# Side-chain choices in a minibinder against a DUF433 protein

The target is a DUF433 domain-containing protein from a Chloroflexota bacterium. Its binding site pairs a largely hydrophobic helical face near the C-terminus with a more polar patch of loops and helix.

Target sequence: METITNEQLYSEIETIKREVRQLRETVTQYQVAPVVHPYIIRVEGVQGGEPITRNSYISVRTIVEQTRLGVTPDEFVKGHPPMALAEYYDALSYYHDHTDEMEKIIQGHRDALVEVIEISKRFAKPKA

The binder is a helical miniprotein of 83 residues.

Starting binder sequence: QYISKKILQKILDILKEIKKNAAEDNINIVADKMDELDILIVREGIDVEELKDALLDNYPLDDDMAQFIEFILDFLKKRMGVQ

Predicted starting complex, target first:
């Protein structure tokens, strides 16, 4: 019959203490980790990889720019089914967490639209 | 893939609005209509090259309008493609 020495028992206790500590840390991470912007995703090949709403595929850029033009949340959502208000407000929240990124996206898109407009005028017929 | 006449007409109407408002320098309306077109193409699962062919086959488009349509749809296709 083998008996456990005091040194072996102490070692087993320290191992258990370490494993309990690791489990507590793991459980705490799952319990306190917030989900940030649950409605905002990026999809390769959609809107150039810009952040978009996951159920309606509308870009955060579009929502921000339309809000700046005075379109109300209810007006925007009604005009863009299947979008819900939750996605709209999550997009605005995303913008405020990512302002530097989003302002670059907004400016780059407007610069591209200026070019689109200038090139599009080349296909316009003269007034006659 | 088959594109219904209703959807095809809606796309053409949006393209005409883009052309008109680009000529008037109405950048915010152009932006809104470009986004509307992009969303419609994505939601309907429309292939851009098939859309070009369908528009040219179903409507009597002059050369300027045909070239304009090709330019806009190529612009949108490039944005849909990711490197």
């Amino acid at each position: 019959m083998e008996t456990i020495t005091n040194e072996q028992l102490y070692s087993e206790i320290e191992t258990i203490k370490r494993e309990v500590r690791q489990l507590r840390e793991t459980v705490t991470q799952y319990q306190v980790a917030p989900v940030v912007h649950p409605y905002i995703i990026r999809v390769e090949g959609v809107q150039g990889g810009e952040p978009i709403t996951r159920n309606s595929y509308i870009s955060v850029r579009t929502i921000v720019e339309q809000t700046r033009l005075g379109v109300t949340p209810d007006e925007f959502v009604k005009g863009h089914p299947p979008m819900a208000l939750a996605e709209y407000y999550d997009a605005l929240s995303y913008y405020h967490d990512h302002t530097d990124e989003m302002e670059k996206i907004i400016q780059g898109h407007r610069d591209a639209l200026v070019e689109v407009i200038e090139i599009s005028k080349r296909f316009a017929k003269p007034k006659a | 893939q088959y594109i219904s006449k209703k959807i095809l007409q809606k796309i053409l109407d949006i393209l005409k609005e883009i052309k008109k408002n680009a000529a008037e320098d109405n950048i915010n309306i152009v932006a809104d209509k470009m986004d509307e077109l992009d969303i419609l193409i994505v939601r309907e699962g429309i292939d851009v090259e098939e859309l070009k062919d369908a528009l040219l086959d179903n409507y009597p488009l002059d050369d300027d309008m045909a070239q304009f349509i090709e330019f806009i749809l190529d612009f949108l296709k490039k944005r849909m493609g990711v490197q």

At the start, F68, F71 and F75 on binder helix 4 cover target A112, V116, I119, S120 and F123. Binder helix 2 reaches the polar patch, where its D35 forms a salt bridge with target R61.

All structures and effects here come from computational prediction, and none has been confirmed by experiment. Each mutant is built on the running best, initially the starting design, and compared with it.

## Mutant 1

For A31->Y + I39->L + M80->I, predicted binding to the target is lower. On binder helix 2, A31 only grazes target L113, whereas tyrosine lies against target R61, E65, H109 and L113 and hydrogen-bonds to R61. Binder L39 meets target Y57, I80 has no steady partner, and binder I27 loses target R110. Added contacts alone do not guarantee an improvement.

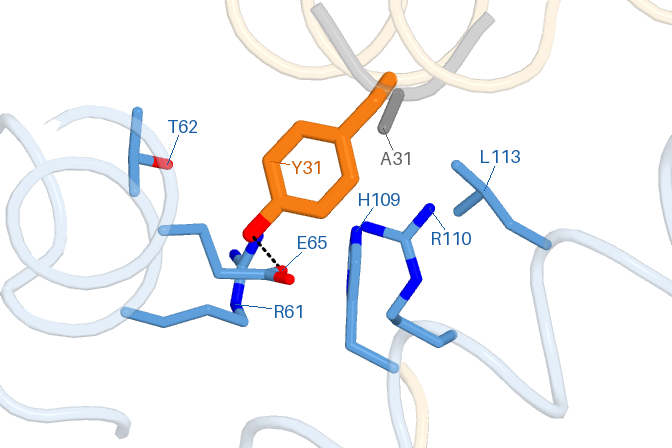
Binder A31->Y, with the old side chain gray, the new one orange, and target residues including R61, E65, H109 and L113 blue. Here and below, any dashes link polar atoms that lie close in one sampled model; the text goes by what most predictions agree on, which may be fewer bonds.

## Mutant 2

With I39->E + D64->E + F68->T included, the binder is expected to fall far behind the running best. It cannot be placed reliably on the target, so its new contacts are unknown. One plausible cause is the loss of the binder's F68 ring, which rests on target S120 and F123.

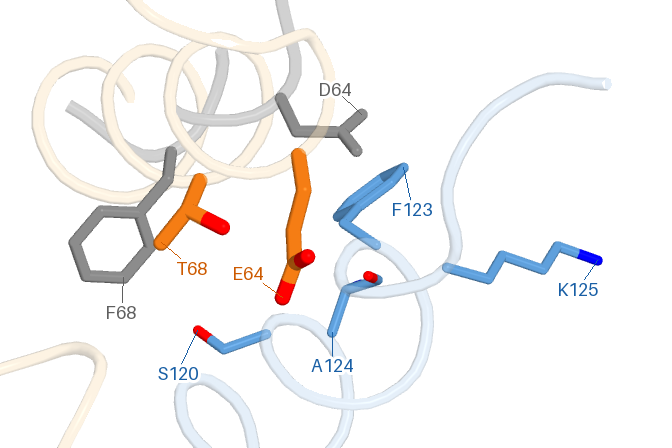
Binder D64->E + F68->T beside target S120, F123, A124 and K125.

## Mutant 3

Modelling V30->N + R43->H + F75->L suggests much poorer binding to the target. No dependable arrangement of the complex emerges. In the running best, binder V30 touches target I117, and binder F75 covers target A112 and V116. Making one polar and the other smaller may weaken this hydrophobic seam.

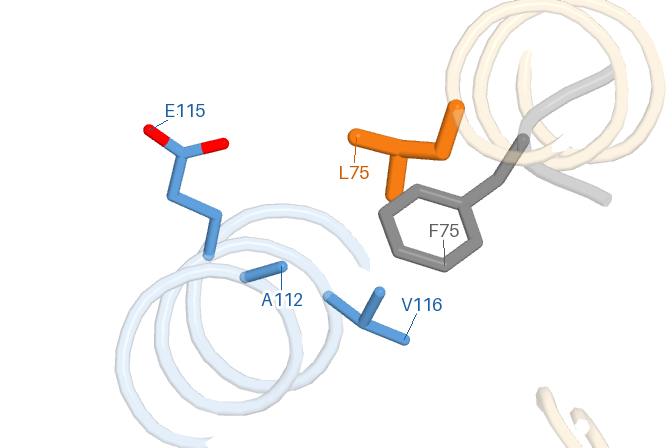
Binder F75->L beside target A112, E115 and V116.

## Mutant 4

The D35->N + R43->Y + F71->I variant shows poorer predicted binding. The binder's neutral N35 still touches target T62 but gives up the hydrogen bond to it and the salt bridge to target R61. Binder I71 keeps target I119 and F123 while losing V116, and binder Y43 finds no lasting contact. Either the lost charge or the reduced packing could be responsible.

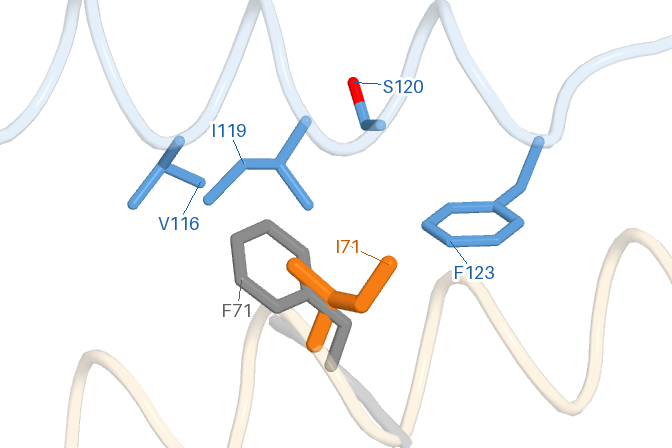
Binder F71->I beside target V116, I119, S120 and F123.

## Mutant 5

For F68->E + R79->L, computed binding is lower. Binder E68 hydrogen-bonds to target S120 but sets a charge against the target's F123 ring, probably a poor trade. Binder L79 keeps the backbone hydrogen bond to target G48 and touches H109, while losing arginine's links to target Q47 and E50.

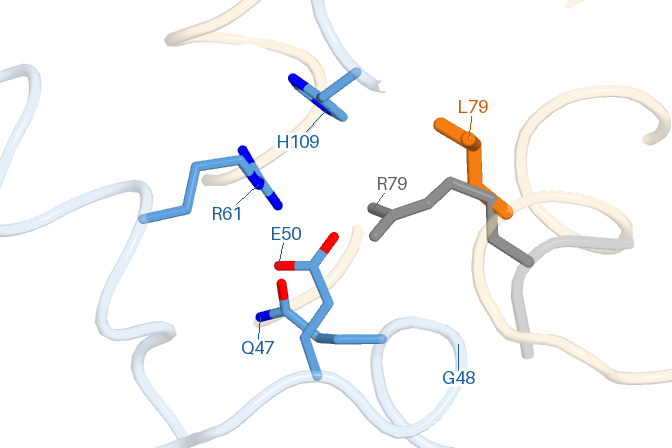
Binder R79->L among target Q47, G48, E50, R61 and H109.

## Mutant 6

A binder carrying D35->L + Q67->I is predicted to underperform the running best by a wide margin. Its position on the target is too uncertain to read contacts from. Leucine cannot reproduce the polar bonds from binder D35 to target R61 and T62, a likely cost, although replacing binder Q67 against target F123 may also matter.

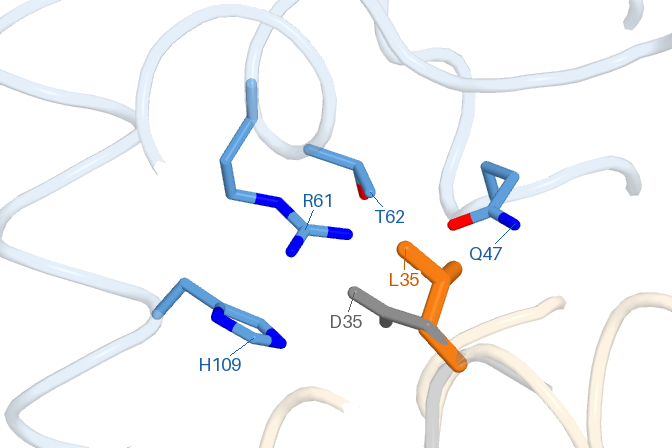
Binder D35->L, laid onto the earlier design's pose, near target Q47, R61, T62 and H109.

## Mutant 7

Modelling V42->L + D62->N + R79->A suggests essentially unchanged binding, and the starting design remains the running best. Binder L42 keeps target Y57 and adds V46. Meanwhile, the salt bridges from binder D62 to target K125 and from binder R79 to target E50 disappear. Either those bridges contribute little or the extra packing offsets their loss.

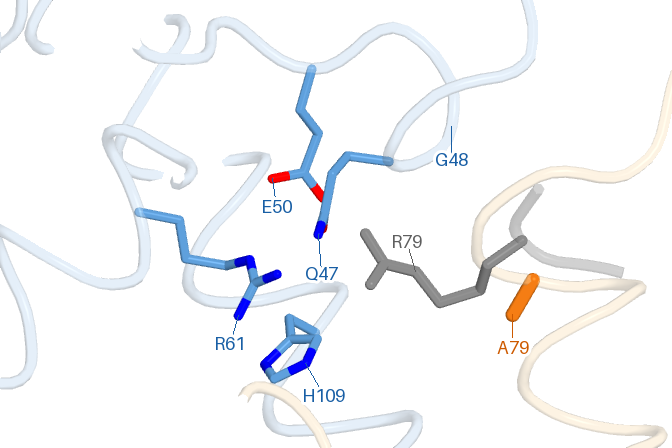
Binder R79->A among target Q47, G48, E50, R61 and H109.

## Mutant 8

The K19->W + F71->L + M80->Q variant shows better predicted binding and becomes the running best, carrying all three substitutions forward. Binder L71 retains target V116, I119 and F123 and adds S120, while binder M34 gains target L113. Leucine may let the helices settle together more closely. However, binder W19 also trades lysine's contact with target F123 for a light touch on A124 and K125, and binder Q80 skims target G45, so the credit cannot be assigned.

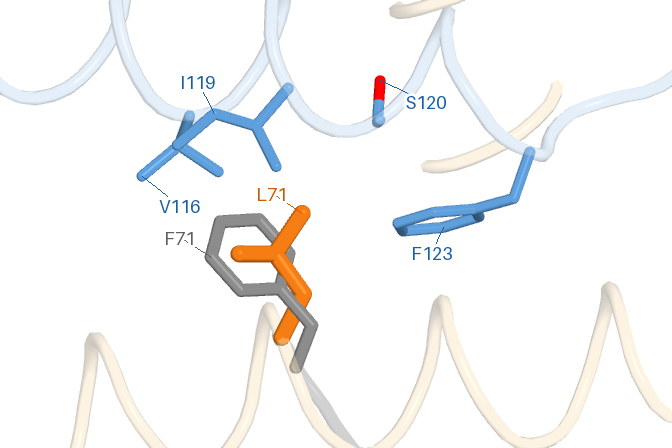
Binder F71->L beside target V116, I119, S120 and F123.

## Mutant 9

For Q67->R + R79->S, predicted binding is lower. Binder position 67 touches target F123 either way. Binder S79 keeps the backbone bond to target G48 but loses Q47 and E50, and binder R43 loses its hydrogen bond to target S56. Since mutant 7 tolerates alanine at 79, the missing arginine is an incomplete explanation.

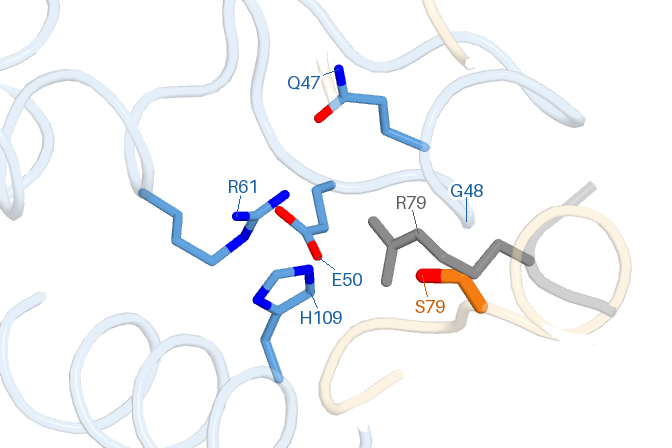
Binder R79->S among target Q47, G48, E50, R61 and H109.

## Mutant 10

With I27->Y + D35->W included, the binder is expected to trail the running best badly. The prediction settles on no trustworthy placement. Binder I27 normally fits against target R110, L113 and I117, and binder D35 pairs with target R61. Two bulky rings may crowd this face of helix 2, besides removing the charge pair.

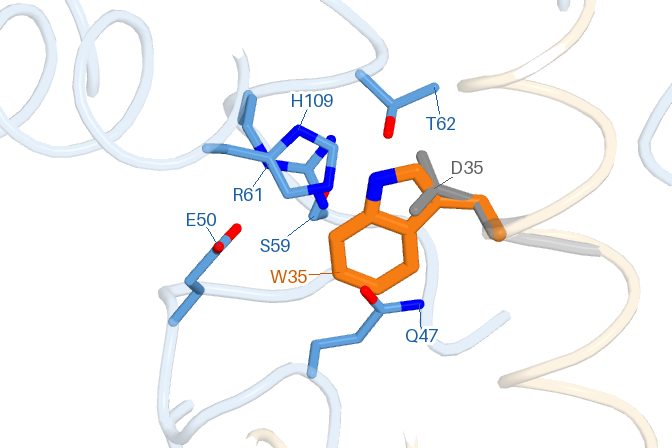
Binder D35->W, laid onto the earlier design's pose, near target Q47, E50, R61 and T62.

## Mutant 11

Modelling D38->F + L71->F suggests much poorer binding. Binder F38 lies against target V46 and Q47, where aspartate only brushes Q47. Restoring binder F71 drops target S120, and the links from binder M34 to target L113 and binder N28 to target R110 also go. This fits a preference for leucine at 71, though F38 could be harmful itself.

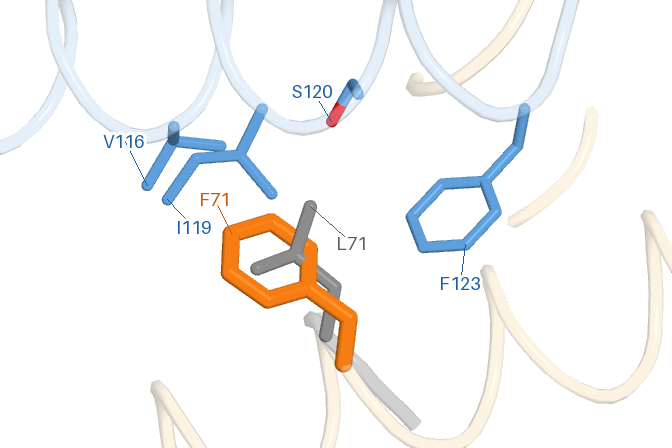
Binder L71->F beside target V116, I119, S120 and F123.

## Mutant 12

The D32->F + K33->Y variant shows better computed binding, and both substitutions join the running best. On binder helix 2, F32 rests against target Q66, which aspartate hardly reaches, while binder Y33, like the lysine before it, has no steady target partner. Nearby, binder E36 gains a hydrogen bond to target Q66, and binder D35 packs against target T62, though close to the like-charged E65. The F32 ring may help seat the helix, but an indirect effect of Y33 is also possible.

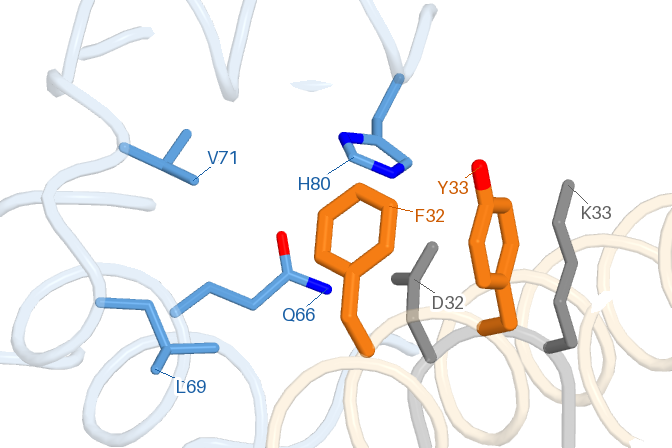
Binder D32->F + K33->Y with target Q66, L69, V71 and H80.

## Mutant 13

For F32->Y + I72->V + F75->K, predicted binding is much lower. Binder Y32 still meets target Q66, and binder position 72 stays marginal. Binder K75 gains a salt bridge to target E115 but leaves A112, while binder L71 loses target F123. The new charge pair seems a poor replacement for aromatic cover of a hydrophobic surface.

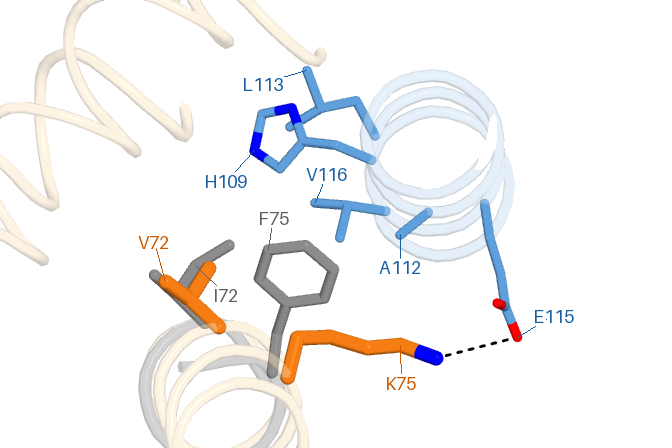
Binder I72->V + F75->K beside target A112, L113, E115 and V116.

## Mutant 14

A binder carrying F32->H + D64->V is predicted to underperform the running best. Binder H32 hydrogen-bonds to target Q66 in place of phenylalanine's packing, and binder E36 loses its own bond to Q66, so one polar contact may merely displace another. On binder helix 4, position 64 shifts from target A124 to F123.

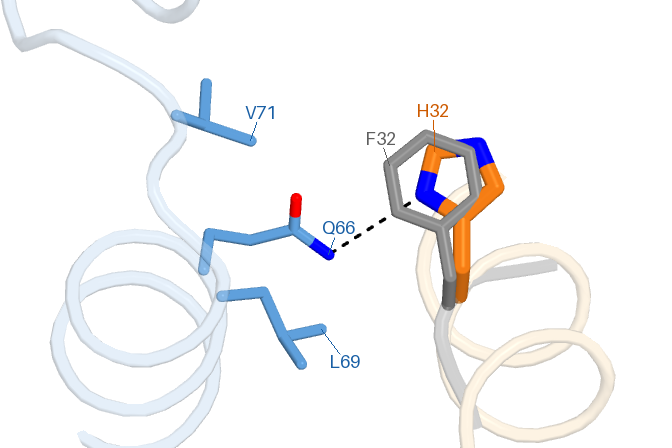
Binder F32->H beside target Q66, L69 and V71.

## Mutant 15

Modelling E36->D + D38->E + F68->Y suggests much poorer binding. The binder's shorter D36 loses the hydrogen bonds to target Q66 and H80, and its longer E38 touches target Q47 without aspartate's hydrogen bond. Binder Y68 keeps target S120 but loses F123. Each substitution is chemically conservative, which suggests that exact reach and shape matter here.

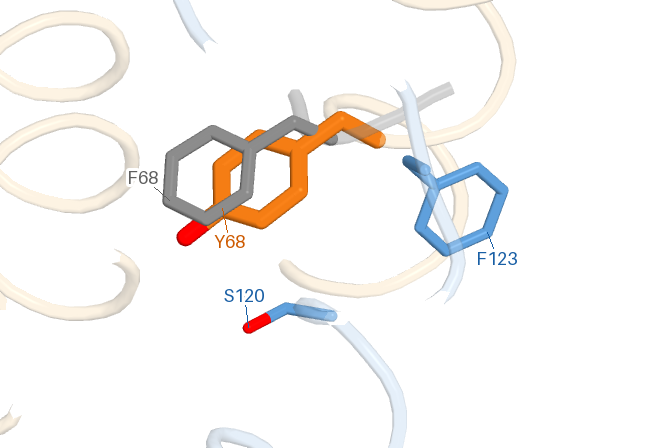
Binder F68->Y beside target S120 and F123.

## Mutant 16

The W19->F + E36->F + I39->M variant shows far poorer predicted binding. On binder helix 1, position 19 moves from target P126 to F123 and A124. Binder F36 makes no steady contact where glutamate bonds to target Q66 and H80, and binder M39 keeps target I58 but loses H80. Releasing the surface around that histidine is a plausible cause.

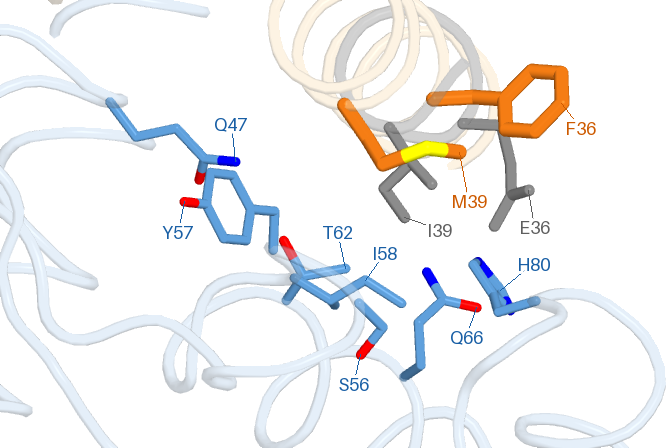
Binder E36->F + I39->M with target Y57, I58, Q66 and H80.

## Mutant 17

For A22->H + F32->T + D35->N, computed binding is much lower. Each new side chain forms hydrogen bonds: binder H22 to target S120, T32 to target Q66, and N35 to target R61 and E65. These apparently fail to repay the loss of alanine's packing on target I117, the ring against Q66 and the salt bridge to R61. Binder E36 also loses its bond to Q66.

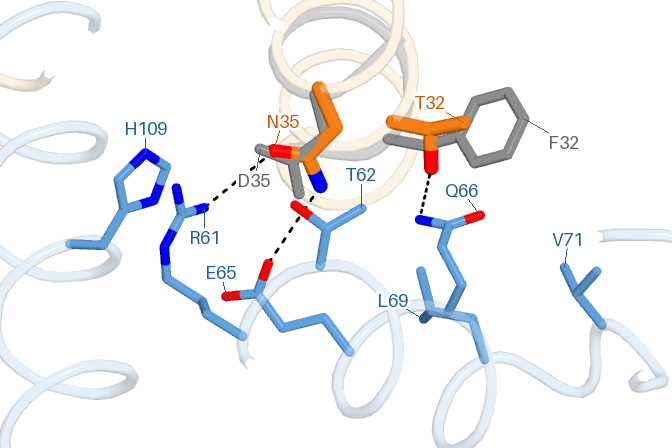
Binder F32->T + D35->N beside target R61, T62, E65 and Q66.

## What this target wants from a binder

The overall best is mutant 12, which carries K19->W + D32->F + K33->Y + F71->L + M80->Q. Its interface is confidently modelled, and its predicted binding is far better than that of the starting design.

Final binder sequence: QYISKKILQKILDILKEIWKNAAEDNINIVAFYMDELDILIVREGIDVEELKDALLDNYPLDDDMAQFIELILDFLKKRQGVQ

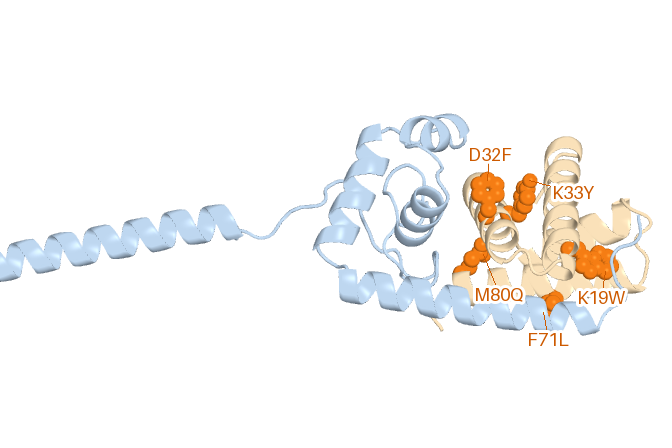
The whole final complex, with the target pale blue, the binder pale orange and side chains that differ from the start as orange spheres.

No substitution is tested alone, so the preferences at individual positions are inferences.

On binder helix 4, the predictions favor a hydrophobic stripe: F68 against target S120 and F123, L71 across target V116, I119, S120 and F123, and F75 over target A112 and V116. Shape appears to count, since leucine at 71 accompanies better results than phenylalanine or isoleucine, and every mutant replacing F68 or F75 fares worse.

On binder helix 2, they favor mixed chemistry: phenylalanine at 32 against target Q66, aspartate at 35 paired with target R61, glutamate at 36 reaching target Q66 and H80, and isoleucine at 39 against target I58 and H80. The salt bridges from binder D62 and R79 look more negotiable, at least alongside leucine at 42.

The predictions argue against putting charged or polar groups into the hydrophobic stripe, removing the charge at binder position 35, and shortening or removing the acid at 36. They also favor preserving existing packing over trading it for new hydrogen bonds.